The starting design was a 122-residue nanobody, modelled with its CDR3 loop lying along a strand of the target, a DUF4189 domain-containing protein from Cyanobacteriota. All structures and binding outcomes here were computed, not measured in the lab.

Target sequence: MLQKLFSKWVVVTALTLPLFGSVHVAKAQNTYGATAYSPTSDATGISWDHATEKEALNAAVAACNQQSGGANDCEPLTSNSNNCGAIAVGKGGAGAGWGDDKAAAEAQALAGCSELEGGSCKIQLSACNN

Starting nanobody: QVQLVESGGGVVQAGGSLRLSCAASGSGYRVNSMAWYRQAPGNVRRLVAAIDFGDGSTNYEDSVRGRFTISRDNAENTVSLQMNSLKPEDTAIYYCNVKAFNEEPQFYVISWGQGTQVTVSS

Here is the predicted structure of the unmutated complex.
Amino acid sequence: MLQKLFSKWVVVTALTLPLFGSVHVAKAQNTYGATAYSPTSDATGISWDHATEKEALNAAVAACNQQSGGANDCEPLTSNSNNCGAIAVGKGGAGAGWGDDKAAAEAQALAGCSELEGGSCKIQLSACNN
Amino acid sequence: QVQLVESGGGVVQAGGSLRLSCAASGSGYRVNSMAWYRQAPGNVRRLVAAIDFGDGSTNYEDSVRGRFTISRDNAENTVSLQMNSLKPEDTAIYYCNVKAFNEEPQFYVISWGQGTQVTVSS
Repeated sequence: MLQKLFSKWVVVTALTLPLFGSVHVAKAQNTYGATAYSPTSDATGISWDHATEKEALNAAVAACNQQSGGANDCEPLTSNSNNCGAIAVGKGGAGAGWGDDKAAAEAQALAGCSELEGGSCKIQLSACNN
Repeated sequence: QVQLVESGGGVVQAGGSLRLSCAASGSGYRVNSMAWYRQAPGNVRRLVAAIDFGDGSTNYEDSVRGRFTISRDNAENTVSLQMNSLKPEDTAIYYCNVKAFNEEPQFYVISWGQGTQVTVSS
């Protein structure tokens, strides 16, 4: 529905307000998540519910580096907003993706991971923004 | 599937040059970036150079800056590493790495090549 218009009048109606899933909340503020991966250690990291993409990316990298056993070479792989992200690791690499719910995000991460010749893909992390 | 084919390794005397090449083949994805890593005997694998396939920006490890040049060929999904003024400490297995993506289905993937040996004799 058109943003300004909608709510509508008033709803006369004044009273009439349903609902409603407050549209303004969803549109007023995005929340960001990200995934990160260490190509040398297979460490993974994930973040969610950050106010900016940059914060989400930095948080995912930091989480990944904590798991990297000193490699500290984690790089951001994906970012996502207002939805879910996931990362899978397989033989010879990793895949990551995002989607409207955790299952969709995991399916996309596995689709990416299935592009690896080595196979053996397993979801390592998934998370959703609120 | 992503398939990486590396070539160009070998044995060379100090001061010599080699050129490594790696092609990302297969369908169903586009290349975001490619990189060369190396693993010297007794050490962990470390980044040597990377190149973004979108804007061509590059990143080099300090010890190779000025001696090595990474380049791309977007049409062939190929990355190359020109290695000049080679030193014995450049001896390592060199690995190609690709970060690739697709929009439908929507994913990113990072994949390794199998490696090519570079040996620099003193």

Residues are numbered sequentially along each chain, not by an antibody scheme. In CDR3, the backbones of Y108 and I110 hydrogen-bonded to target A96 and A94, and framework residue W112 continued the pairing at target G92. Side chains pointed alternately to either side: F107 and V109 toward the target helix around G112, and Y108 and I110 toward target L77. The nanobody's N-terminus met the end of the helix at E115. Each variant was compared with its parent, the best design up to that point.

Following F107L/I110L, the complex showed severely impaired predicted binding. In the parent, F107 lay on target A111, G112 and E115, and I110 on target Y37 and L77. Both replacements were still hydrophobic, yet no reliable pose emerged, and the blame could not be divided between them.

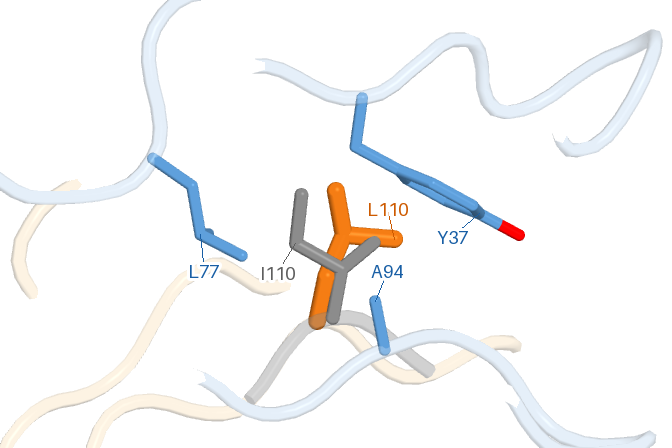
I110L with target Y37, L77 and A94, showing the old side chain in gray, the new one in orange and target residues in blue. The close-ups each come from a single predicted structure, whose polar contacts are dashed; only those that persist from model to model count as bonds in the text.

The S111V change was predicted to hurt binding badly. Serine had only grazed target G92 and L116. Valine packed against L116, but nanobody V109 lost its hold on G112 and L116, and V2 lost its backbone hydrogen bond to target E115. The branched side chain may have crowded its neighbors.

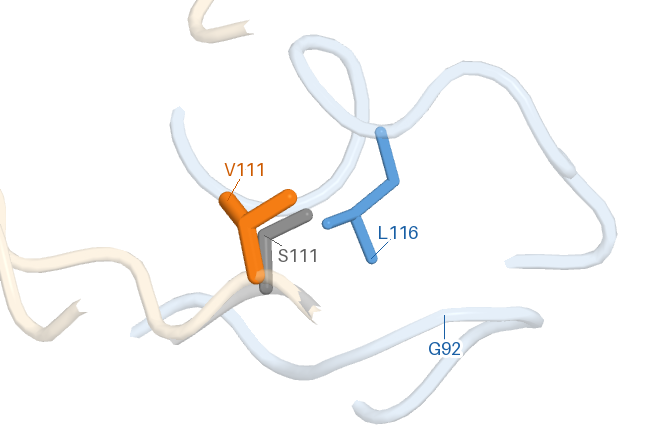
S111V with target G92 and L116.

The modelled result for Y108N/I110F was essentially unaltered binding. N108 gave up the tyrosine's contact with target W98 but stayed on L77 and T78, hydrogen-bonding to the latter. F110 kept target Y37 and traded L77 for P39. The backbone pairing held at both positions, and gains and losses may have cancelled. The starting design remained the parent.

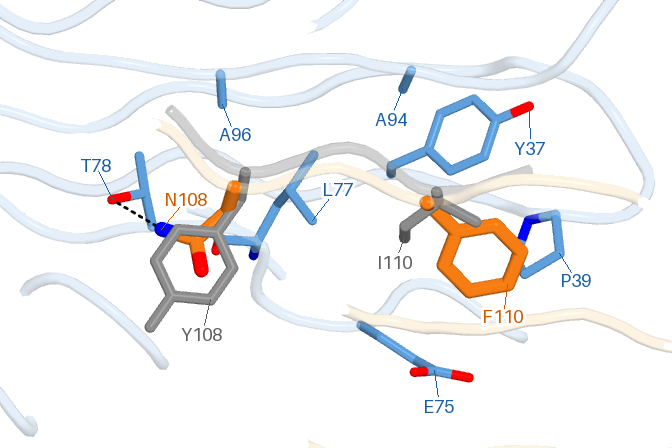
Y108N/I110F with target Y37, P39, L77 and T78.

Given K99Y/I110T, the variant was expected to bind far less well than the parent. The hydrogen bond from CDR3 position 99 moved from the backbone of target P76 to that of L77, while T110 kept the isoleucine's partners and added A94. V2 and Q3 lost contacts with target E115 and E117. Losing the lysine's charge or the isoleucine's hydrophobic bulk could each have mattered.

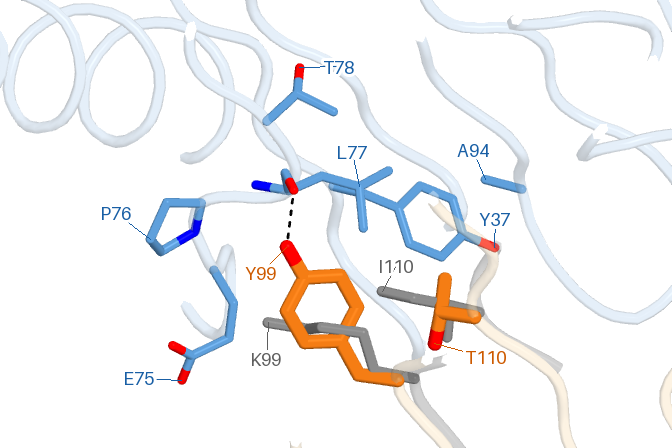
K99Y/I110T with target Y37, E75, P76 and L77.

After P105T/Y108L, predicted binding was much weaker. P105 had rested on target A111, and Y108 had spanned L77, T78 and W98. The variant could not be placed with confidence, leaving no new contacts to show which substitution was responsible.

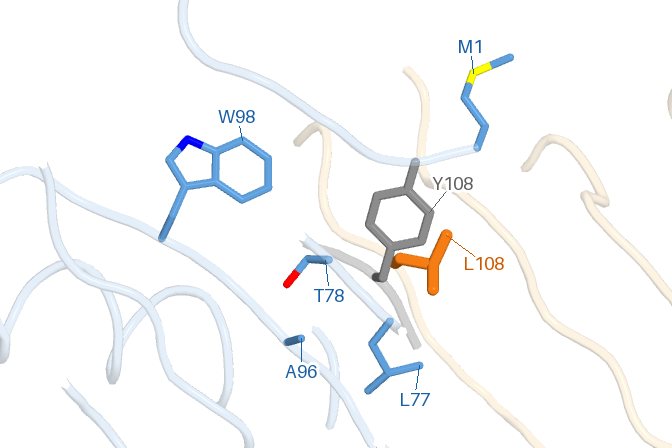
Y108L with target L77, T78, A96 and W98.

The S111N change sharply reduced predicted binding. The serine's light touch on target G92 and L116 gave way to an uncertain pose. Since both hydrophobic valine and polar asparagine fared poorly, size seemed a likelier problem than polarity.

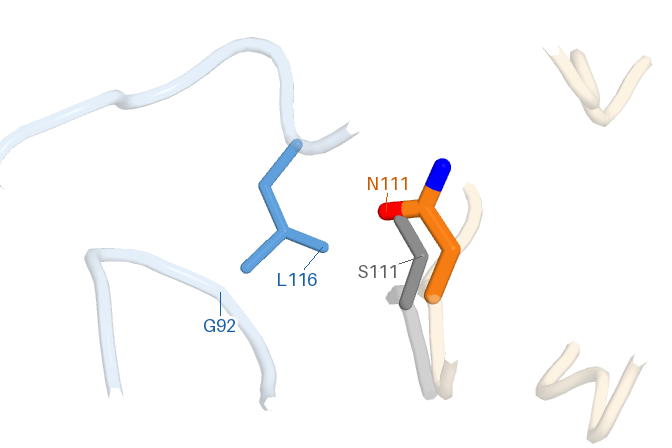
S111N with target G92 and L116.

For Q106M/S111Y, the prediction was greatly impaired binding. Like the glutamine, M106 packed on target W98 and hydrogen-bonded through its backbone to target Q108. Y111 settled against L116, and CDR1 residue Y29 reached target E115. These contacts did not explain the drop, although it fit the pattern of larger residues at 111.

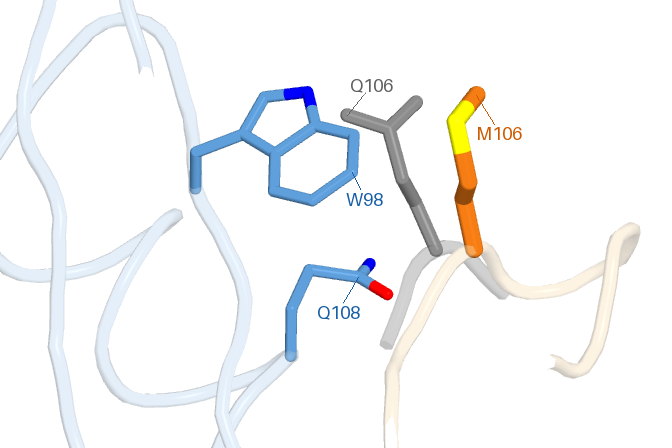
Q106M with target W98 and Q108.

With Q106N/I110S, the variant was expected to fall far short of the parent. N106 preserved the contacts with target W98 and Q108. S110 kept target Y37 and the backbone bond to A94 but no longer reached L77. A small polar side chain may have left this hydrophobic patch poorly covered, though the change at 106 could also have contributed.

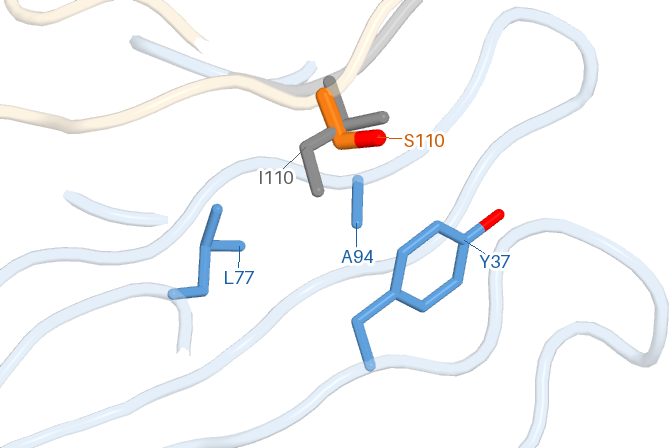
I110S with target Y37, L77 and A94.

Following V109Q/S111H, the complex showed a large loss of predicted binding. Q109 stayed on target G112 but left L116, while H111 formed a hydrogen bond to target S114. Nanobody V2 and W112 lost hydrogen bonds to target E115 and P39, suggesting that the new side chains had disturbed the fit at both ends of the site.

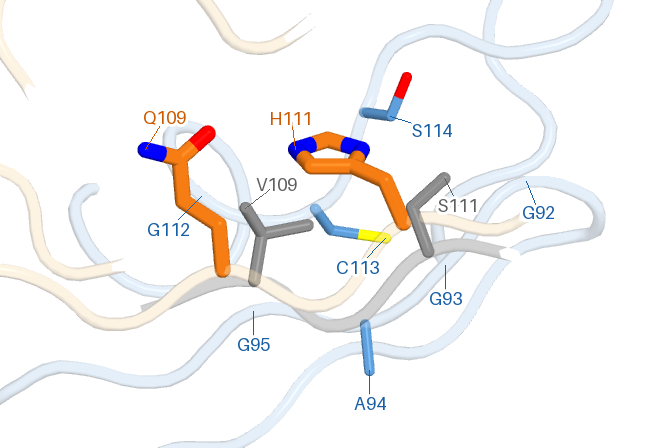
V109Q/S111H with target G92, A94, G112 and S114.

The V109H change was computed to hurt binding severely. Histidine touched target E115 but abandoned the valine's partners, G112 and L116. A polar ring was probably a poor match for this largely nonpolar spot.

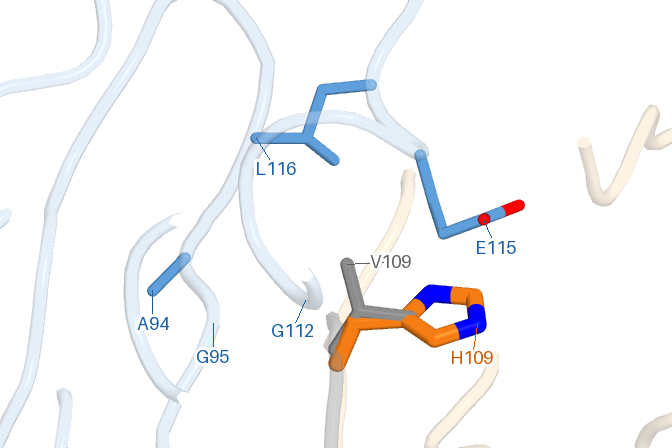
V109H with target G112, E115 and L116.

The modelled outcome for F107I was much poorer binding. The phenylalanine had covered target A111, G112 and E115, and with isoleucine no dependable pose was found. Glycine and alanine leave a shallow, open face on a helix, which a flat ring plausibly covers better than a branched aliphatic side chain.

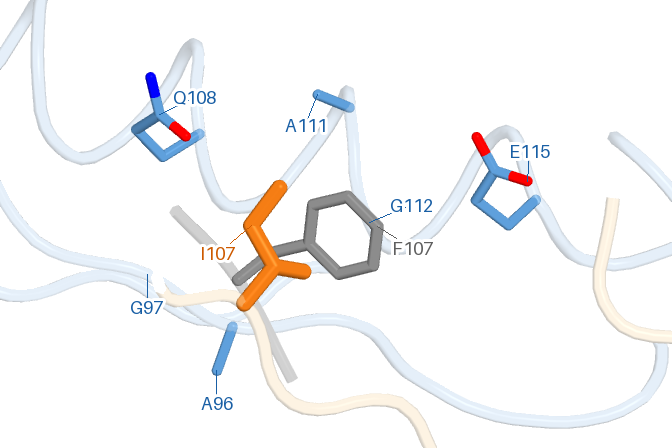
F107I with target Q108, A111, G112 and E115.

Given Q106S, the variant was expected to bind less well than the parent. Serine still touched target W98, but the backbone hydrogen bond to target Q108 disappeared. The longer glutamine may have helped position this part of the loop, and new contacts from Y29 and K99 apparently did not compensate.

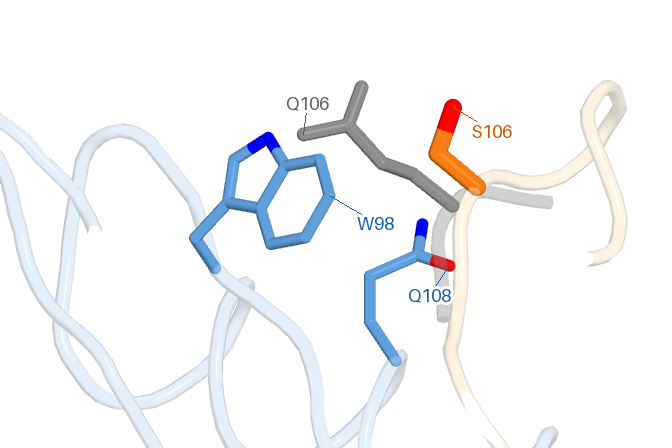
Q106S with target W98 and Q108.

Following P105L/I110F, the complex showed improved predicted binding. Position 105 exchanged its packing on target A111 for a backbone hydrogen bond to target Q108; unlike proline, leucine has a backbone NH to offer. F110 again lay on target Y37 and P39. Elsewhere, nanobody F101 took over from Q106 against target W98, and Y29 hydrogen-bonded to target E115. This comparison alone could not apportion the credit. The variant became the parent.

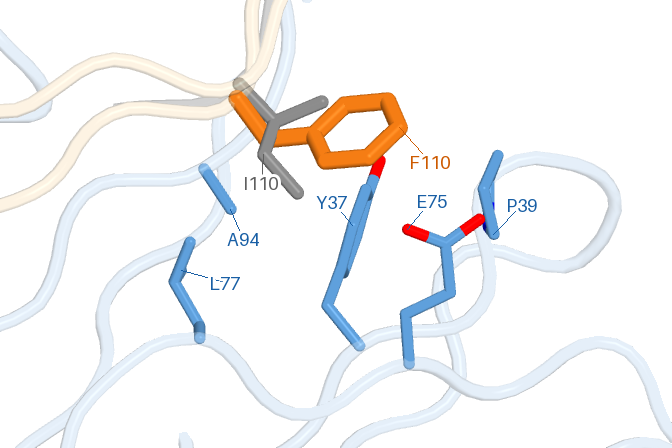
I110F with target Y37, P39, L77 and A94.

The Y108N change was predicted to help binding, and it was carried forward. Asparagine released target W98, kept L77, T78 and the backbone bond to A96, and added a hydrogen bond to T78. A compact amide seemed well suited to sit beside that threonine. The new parent differed from the earlier, neutral Y108N/I110F variant only by P105L, so the leucine evidently contributed in this background.

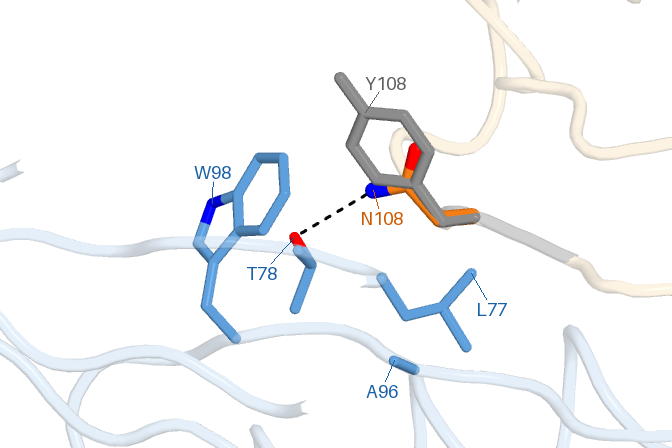
Y108N with target L77, T78, A96 and W98.

For Y29F, the computed result was strongly impaired binding. Removing the hydroxyl from this CDR1 residue replaced a hydrogen bond to target E115 with simple packing. A carboxylate generally prefers a hydrogen-bond donor to a bare ring, which may account for some of the loss.

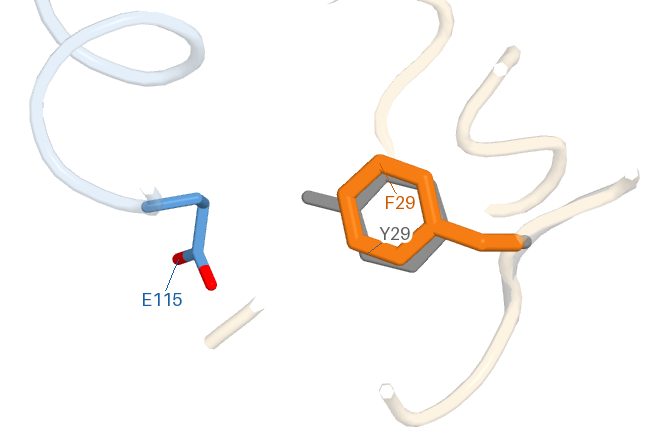
Y29F with target E115.

With V109F, the variant was expected to surpass the parent in binding. Phenylalanine kept target G112 and exchanged L116 for E115, while nanobody Q1 and V2 gained contacts with target L116 and E115, respectively. Unlike histidine, this nonpolar ring stayed over the glycine, which may explain their different fates. Y29 lost its hydrogen bond to E115, so that bond was not indispensable. The variant became the parent.

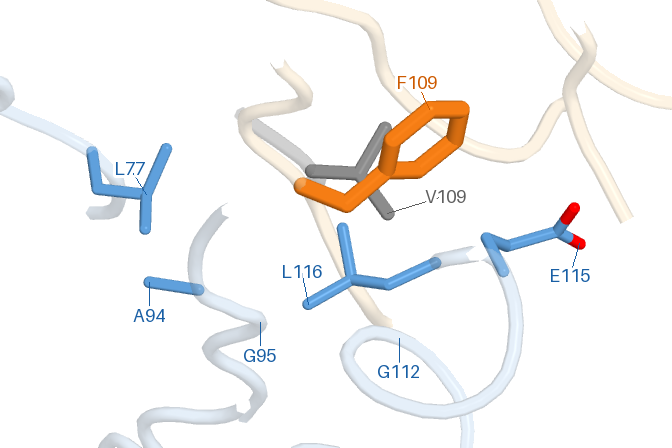
V109F with target G112, E115 and L116.

After F107I/N108Q, predicted binding fell steeply. In the parent, F107 covered the target helix from Q108 to E115, and N108 hydrogen-bonded to the backbone of target L77. The variant had no convincing pose. F107I had been similarly damaging alone, so little could be learned about the glutamine.

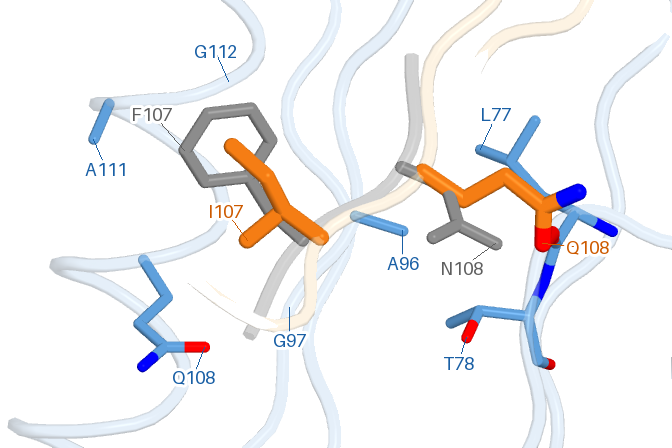
F107I/N108Q with target L77, T78, A111 and G112.

The F110Q change was predicted to weaken binding greatly. The ring had packed on target Y37 and P39, and with glutamine the complex could no longer be modelled reliably. An amide was probably a poor substitute against these aromatic and proline rings.

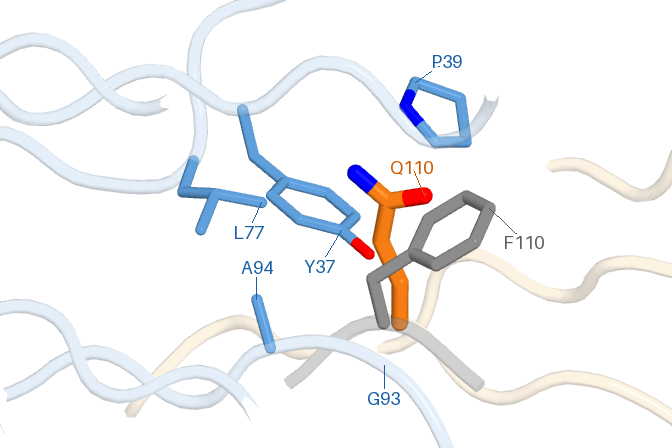
F110Q with target Y37, P39, L77 and A94.

The best design overall carried P105L/Y108N/V109F/I110F. It had a confidently modelled interface and was predicted to bind far better than the starting nanobody.

Final nanobody: QVQLVESGGGVVQAGGSLRLSCAASGSGYRVNSMAWYRQAPGNVRRLVAAIDFGDGSTNYEDSVRGRFTISRDNAENTVSLQMNSLKPEDTAIYYCNVKAFNEELQFNFFSWGQGTQVTVSS

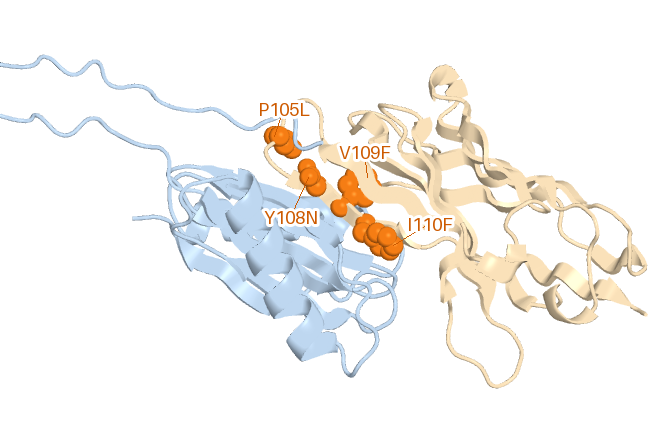
The final complex, with the target in pale blue, the nanobody in pale orange and side chains that differ from the start as orange spheres.

For this target, the predictions favored a CDR3 that paired like an extra strand, with the backbones of nanobody residues 106, 108, 110 and 112 bonded to target W98, A96, A94 and G92. On the helix side, they favored phenylalanines at 107 and 109, lying over target G112 and E115. On the other side, they favored asparagine at 108 beside target L77 and T78, and a large hydrophobic residue at 110, with phenylalanine reaching target Y37 and P39.

Around that core, the best design had leucine in place of proline at 105 and kept glutamine at 106, tyrosine at 29 and lysine at 99, which formed a salt bridge with target E75. Its N-terminus stayed against target E115. The predictions argued against an aliphatic residue at 107, polar residues at 109 or 110, shortening 106 to serine, stripping the hydroxyl from Y29, and anything larger than serine at 111.